# A minibinder interface on an Amycolatopsis TetR family regulator

## The starting design

The starting design was a 74-residue minibinder modelled against a TetR family transcriptional regulator from Amycolatopsis. All structures and effects described here were computed, and remain predictions that no measurement has verified.

Target: MPEPVKGLRERKRLETHRALATTAVRLVAERGLDQVTVEDISAAAGVSPRTFFNYFASKEDAVVIAHADTAERTQRTIEKFLATPKEVSTPRAFVDALKEDFAQVDENREEWLGRMKAIQENATLHSRAVAMNHDTIAPMIEAIARRTGVDPKADLYPALVLSTLGGAVNAVLMLWYQHDGRMSALDLLDDAVELLLAGLPEPGGRAR

Starting binder: MIPFFLPSFMLKILIYAAEKLKKLMEKKGEGDEEVKKAKALLSAAVSSFYSYNYPYLDDDEKKEVEELMEFLRR

Predicted structure:
């Protein structure tokens, strides 16, 4: 049986990255970005500043990068979306592909509340997070076009799906945040996609 | 999933979709049923975005959202 030596080193690397990111988020959420140094993060995580810099170029990166394998996670989401059986509607397939990430938000509630707070309160963190994700739009558009057999340059459908589903995902995350993560992000996501597929009907009926 | 909570990222997507809608309107006319449905859906997405994200936008972004809303009202 082949022993996964690379797997063990990779797991340790991911764990150390996560520990540093979680520590950075906690300290920044408690103290503010300007009041936290790499030395503070390193000490709280039990590593040297040299070890910190093996994982992150800056304290800002430690706050905005939740996972060492973000690019791989994005690619896996696209692959799940494309692999979803064609009997499933495209909006449902998109949401289903995101469920693993939403489960992590629910499982790591305090970390995600802190990260969202830090990013929303600090324009530099927000700009950094946007910069790190700017190249994901075209692949998502292309995936939707590929799944539905349309031309992403000529047809509105891929852009419309991404904007409306992305908007629903945004609303779910912002609502979750506004209620201090006391709602299930997964349940909110399911509710949001059902409302979208129903054509966004007026909430509730008239009470008499 | 994480980039969707970033207001500036989501705004880029909304602007892109609005540009595609403008091209469809030029091609098919504003009275076309496909155009009307797309316009209603994008309008709902922009309104939702406005409701949840407006305080976190800078002044240029607020202007862009207001311009999108004006375009979709027509």
């Amino acid at each position: 049986m082949p022993e996964p030596v690379k797997g063990l080193r990779e797991r340790k690397r991911l764990e150390t990255h996560r520990a540093l990111a979680t520590t950075a988020v906690r300290l920044v959420a408690e103290r503010g970005l300007d009041q936290v140094t790499v030395e503070d993060i390193s000490a709280a995580a039990g590593v040297s500043p040299r070890t910190f810099f093996n994982y992150f170029a800056s304290k800002e990166d430690a706050v905005v990068i939740a996972h060492a394998d973000t690019a791989e996670r994005t690619q896996r989401t696209i692959e799940k979306f494309l692999a979803t059986p064609k009997e499933v509607s495209t909006p449902r397939a998109f949401v289903d592909a995101l469920k693993e990430d939403f489960a992590q938000v629910d499982e790591n509630r305090e970390e995600w509340l802190g990260r969202m707070k830090a990013i929303q309160e600090n324009a530099t963190l927000h700009s950094r997070a946007v910069a790190m994700n700017h190249d994901t739009i075209a692949p998502m558009i292309e995936a939707i076009a590929r799944r539905t057999g349309v031309d992403p340059k000529a047809d509105l459908y891929p852009a419309l799906v991404l904007s409306t589903l992305g908007g629903a995902v945004n609303a779910v995350l912002m609502l979750w945040y506004q209620h201090d993560g006391r709602m299930s992000a997964l349940d909110l996501l399911d509710d949001a996609v059902e409302l979208l597929l129903a054509g966004l009907p007026e909430p509730g009926g008239r009470a008499r | 999933m994480i980039p969707f909570f970033l207001p500036s990222f989501m705004l880029k997507i909304l602007i892109y979709a609005a540009e595609k809608l403008k091209k469809l309107m030029e091609k098919k006319g504003e009275g076309d049923e496909e155009v009307k449905k797309a316009k209603a859906l994008l309008s709902a997405a922009v309104s939702s975005f406005y409701s949840y994200n407006y305080p976190y936008l800078d002044d240029d972004e607020k202007k862009e959202v207001e311009e999108l809303m004006e375009f979709l009202r027509r």

The binder presented an N-terminal loop and two helices to a largely helical surface. In the loop, Phe4 lay among target Phe94, Met140, Leu162, Gly166 and Val169, its backbone hydrogen-bonded to Asn170, while Phe5 met target Met116, Ile119 and Leu173. Helix 1 ran past target Ile137, Ser163 and Ala159, and helix 2 covered the target from Leu160 to Gln178. Each mutant was built on, and compared with, the best design so far, called the template.

## The N-terminal loop and adjoining helix

With K12E, predicted affinity fell sharply. Binder Lys12, in helix 1, had only grazed target Val130 and Ile137, yet the mutant could not be docked with confidence. Such marginal contacts did not explain the cost of reversing the charge.

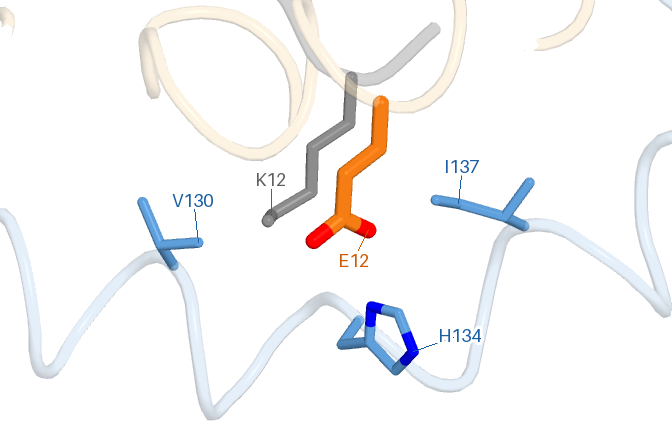
K12E near target Val130, His134 and Ile137, with the old side chain gray, the new one orange and target residues blue. Each close-up shows one of several predicted models, with close polar atoms joined by dashes; the text goes by what most predictions agree on, which may be fewer bonds.

P3F was computed to be strongly unfavorable. The binder's Pro3 had rested on target Asn133, and no reliable placement emerged with phenylalanine. Proline's compact ring restricts the backbone and may have helped shape the loop.

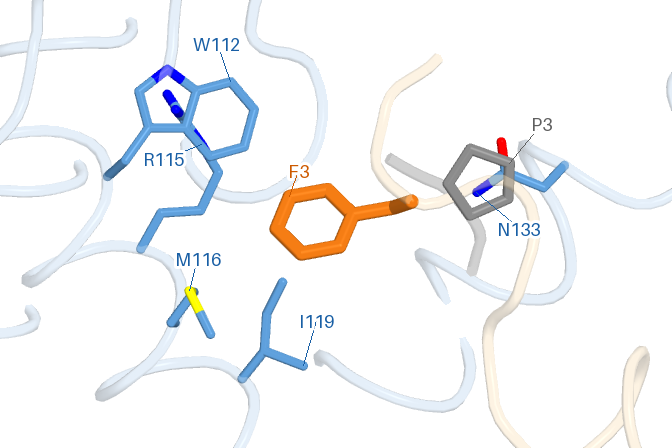
P3F with target Trp112, Met116, Ile119 and Asn133.

The combination M1F, I13M and Y56T was predicted to diminish binding greatly. In the template, Met1 touched target Asp101, Ile13 met target Ile137, Leu162 and Ser163, and Tyr56 reached target Gln120 and Met174. The mutant's position was uncertain, and the effects of adding one ring, removing another and loosening a branched side chain could not be separated.

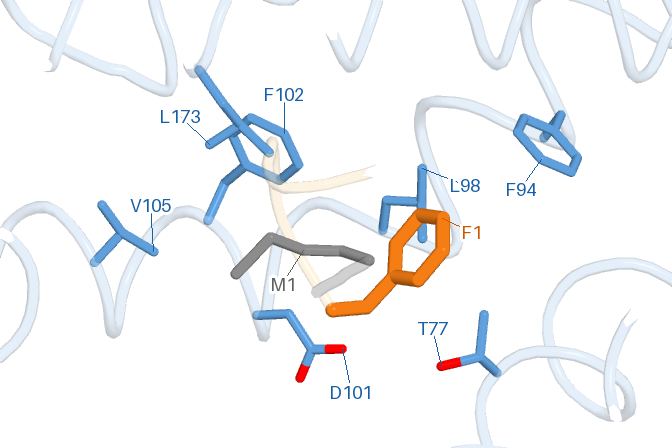
M1F laid onto the template's pose, near target Phe94, Asp101 and Phe102.

Predicted affinity also fell with M1S, F9L and L41I. The small Ser1 only brushed target Asp101 and other nearby residues. Leu9 kept the phenylalanine's contacts with target Asn133 and Ile137 but lost Met140, while Ile41 still touched target Leu160. Binder Leu6 and Tyr52 also lost target His126 and Leu175, respectively, and no single mutation could be blamed.

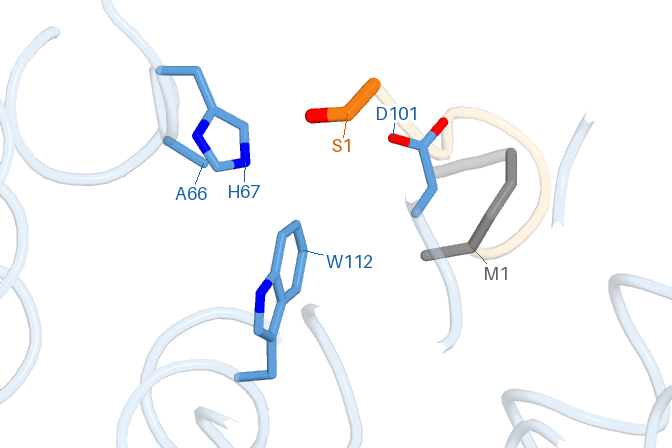
M1S near target His67, Asp101 and Trp112, with the old binder laid onto the new pose.

## The contacts around target Met174 and His126

Y52F caused a large fall in predicted affinity. Binder Tyr52, in helix 2, had lain against target Ala171, Met174, Leu175 and Gln178, and the mutant had no dependable pose. Only a hydroxyl was removed, and it had made no identified hydrogen bond, so the contacts left this result unexplained.

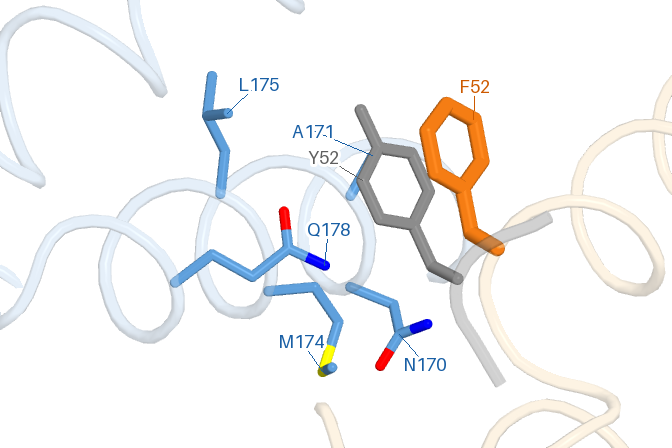
Y52F beside target Ala171, Met174, Leu175 and Gln178.

L6Y was computed to be highly unfavorable. The loop's Leu6 had fitted against target His126, Ala129 and Val130, whereas the tyrosine mutant could not be placed reliably. This patch may suit leucine's shape better than a long, rigid ring.

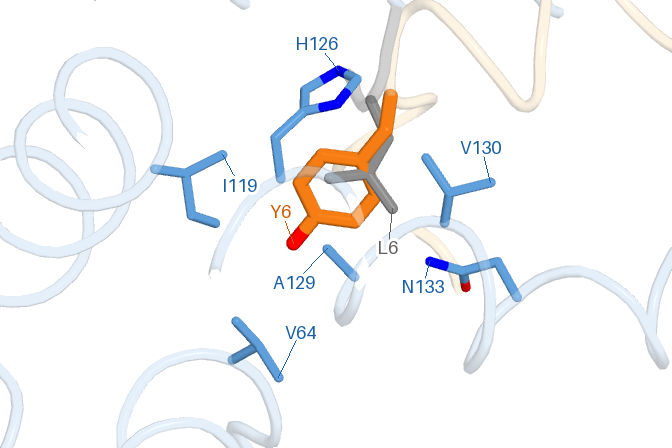
L6Y among target His126, Ala129 and Val130.

## Helix 1 and its flanking contacts

K20M was predicted to boost binding, and the mutant became the template. Binder Lys20 had hydrogen-bonded to the backbone of target Lys153 and touched Leu156; Met20 exchanged these contacts for target Ala159. Elsewhere, binder Phe5 gained target Gln120 and Met174. An uncharged chain plausibly suited this nonpolar edge well enough to offset the lost bond.

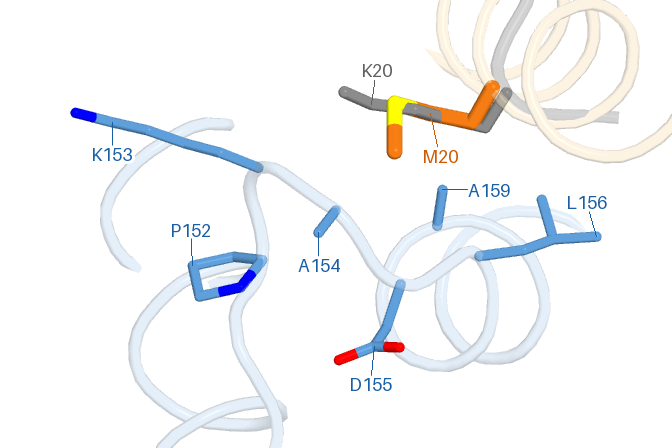
K20M beside target Lys153, Leu156 and Ala159.

Together, L6I, F9L and Y52F lowered predicted affinity steeply. Binder Ile6 lost target Ile119 and Val130 and gained Asn133. Leu9 gave up target Met140 for Val130 and His134, and Phe52 added target Gln178. Binder Ser8 gained a hydrogen bond to target His126, but Phe5 lost its new contacts. The loop may have been seated less well, although the responsible mutation was not isolated.

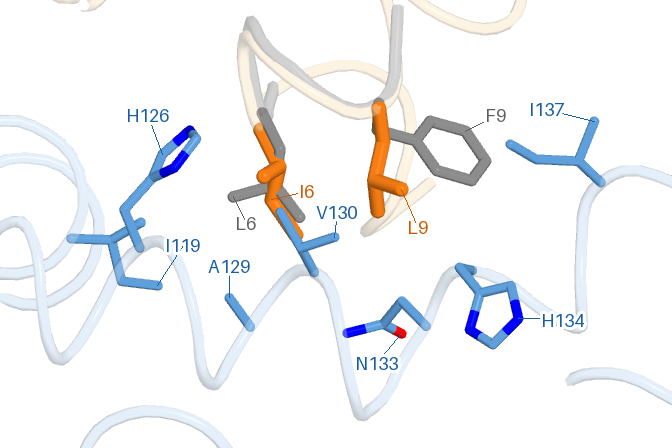
F9L and L6I near target His126, Val130, Asn133 and Ile137.

F4E, Y16F and L41A were jointly computed to be very unfavorable, leaving the binder without a credible placement. Glutamate put a charge where binder Phe4 had filled a hydrophobic pocket, a likely liability. However, Tyr16, against target Ile141 and Ala159, also lost its hydroxyl, and alanine shortened the side chain that had reached target Leu160.

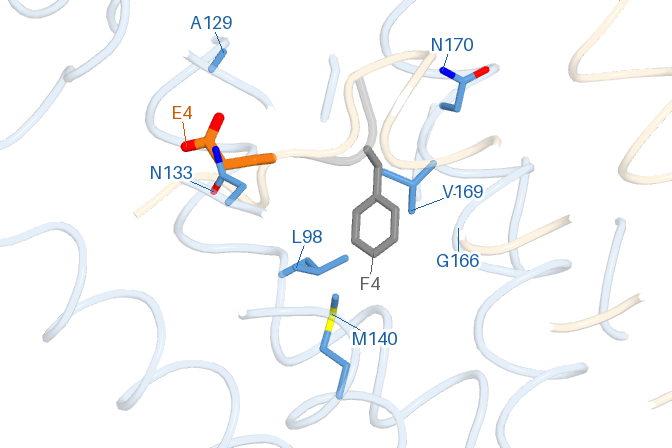
F4E laid onto the template's pose, near target Met140, Gly166, Val169 and Asn170.

Predicted affinity rose with M1S, F9L and L14F, and all three joined Met20 in the template. Ser1 touched target Phe102, whereas Met1 had by then been contacting Trp112. Leu9 traded target Met140 for His134. Phe14 settled on target Ser163, which Leu14 had only skimmed, while binder Met10 lost Ser163 and Gly167. The larger ring may have covered this small residue better, but its contribution was not tested alone.

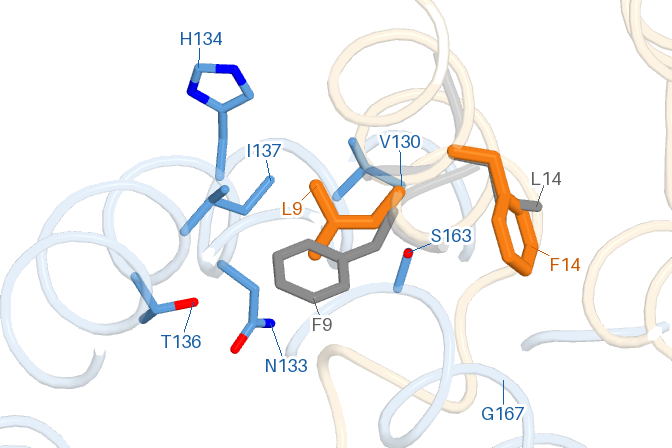
F9L and L14F with target Asn133, His134, Ile137 and Ser163.

## The central target helix and the loop pocket

A17E, L42R and N53Y were predicted to diminish binding severely, and no trustworthy complex resulted. Binder Ala17 had sat against target Ala159, Leu42 had lightly touched target Leu160, Ser163 and Thr164, and Asn53 had hydrogen-bonded to target Asn170. Crowding, poorly accommodated charges or loss of that bond could each have contributed.

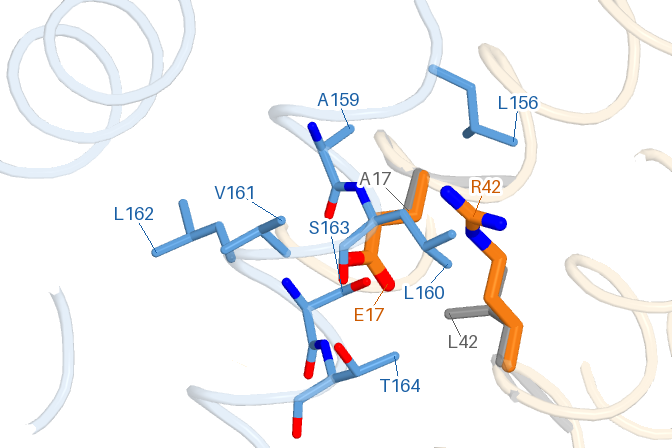
A17E and L42R laid onto the template's pose, beside target Ala159, Leu160, Ser163 and Thr164.

P3F, repeated on this template, was computed to be unfavorable. Binder Phe3 left target Asn133 for Val64, Trp112, Arg115, Ile119 and Ala129, and Ile2 also found new partners. Meanwhile binder Phe4 lost target Phe94, Gly166 and Val169. The added ring appeared to gain its contacts at the expense of its neighbor's fit in the pocket.

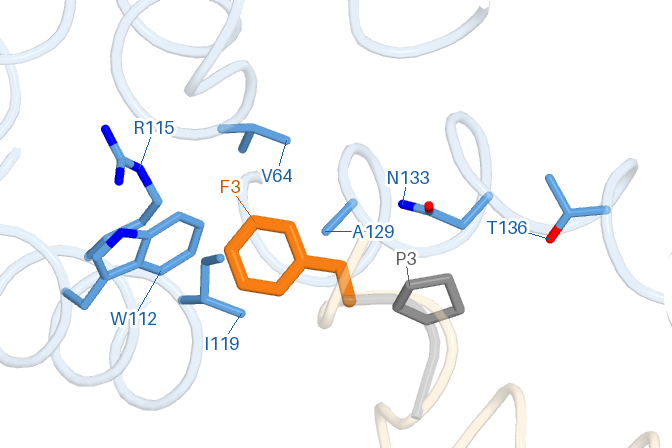
P3F with target Val64, Trp112, Arg115 and Ile119.

A45S left predicted affinity essentially unchanged and was not retained. Like alanine, the serine in helix 2 rested on target Thr164, suggesting room for a hydroxyl but no benefit from it. The contacts of binder Ile2 and Phe5 shifted with no evident net effect.

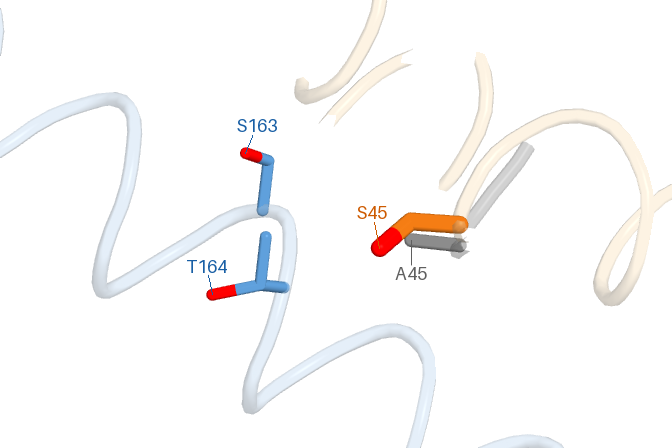
A45S beside target Ser163 and Thr164.

With F5I, S8V and M20A, predicted affinity fell heavily, and the binder's location became uncertain. Binder Phe5 had spanned target Met116, Ile119, Gln120, Leu173 and Met174, and Met20 now lay along target Lys153 to Leu156 as well as Ala159. Ser8 had scarcely reached target His126 and Val130. Shrinking two well-packed side chains was a plausible, but not isolated, cause.

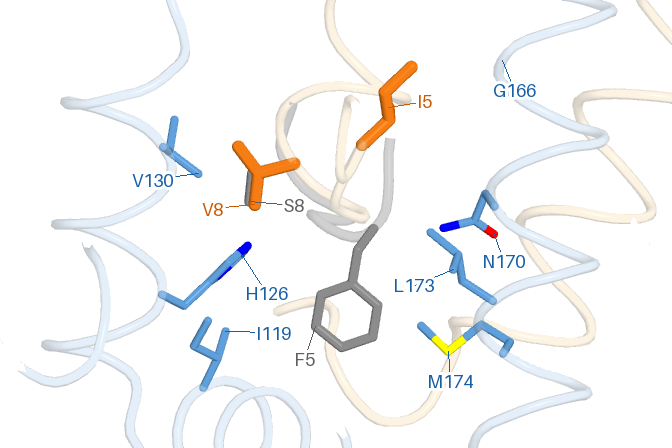
F5I and S8V laid onto the template's pose, near target Ile119, His126, Leu173 and Met174.

Y52F on this template was computed to be about neutral and was not kept. Binder Phe52 preserved the contacts with target Ala171 and Met174 and added Leu175. The hydroxyl thus seemed dispensable here, unlike in the starting design.

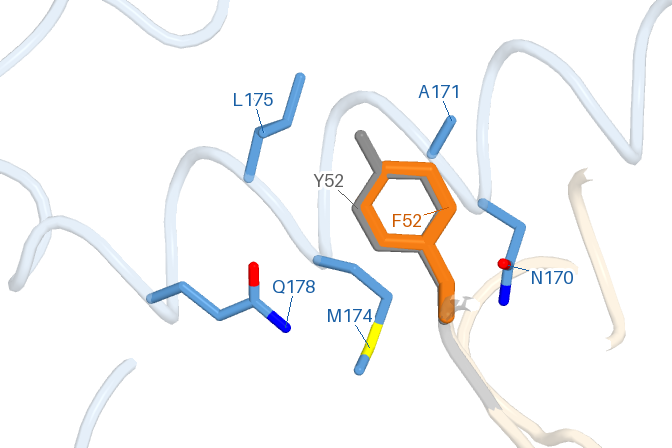
Y52F with target Ala171, Met174 and Leu175.

## What the target favors

The best design carried M1S, F9L, L14F and K20M. Its interface was modelled with confidence, and its predicted affinity was far above that of the start.

Final binder: SIPFFLPSLMLKIFIYAAEMLKKLMEKKGEGDEEVKKAKALLSAAVSSFYSYNYPYLDDDEKKEVEELMEFLRR

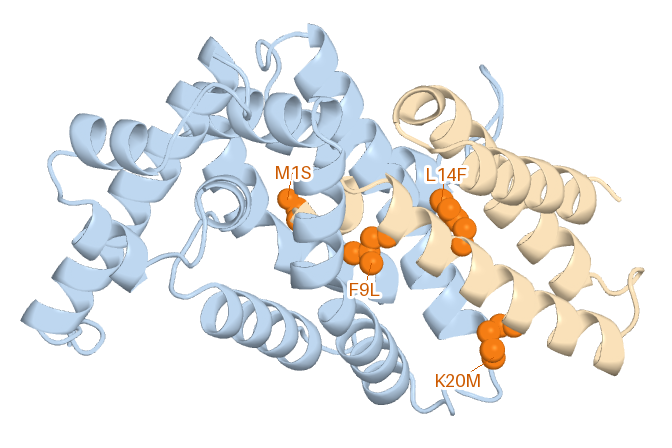
The final complex, with the target pale blue, the binder pale orange and side chains that differ from the start as orange spheres.

The predictions favored a mainly hydrophobic interface. Binder Phe4 and Phe5 filled the region around target Met140, Val169 and Leu173, with proline preferred at position 3 and leucine at 6. Along helix 1, Ile13 and a small Ala17 met target Ile137 and Ala159, and methionine outperformed lysine at 20. Ser1, Leu9 and Phe14 were favored as a set. Helix 2 supplied Leu41, a small residue at 45, aromatic rings at 52 and 56, and the hydrogen bond from Asn53 to target Asn170.

The models argued against phenylalanine at binder position 3, tyrosine at 6 and glutamate at 12. With less certainty, because these mutations came in groups, they also disfavored charges at 4, 17 and 42 and smaller side chains at 5, 20, 41 and 56.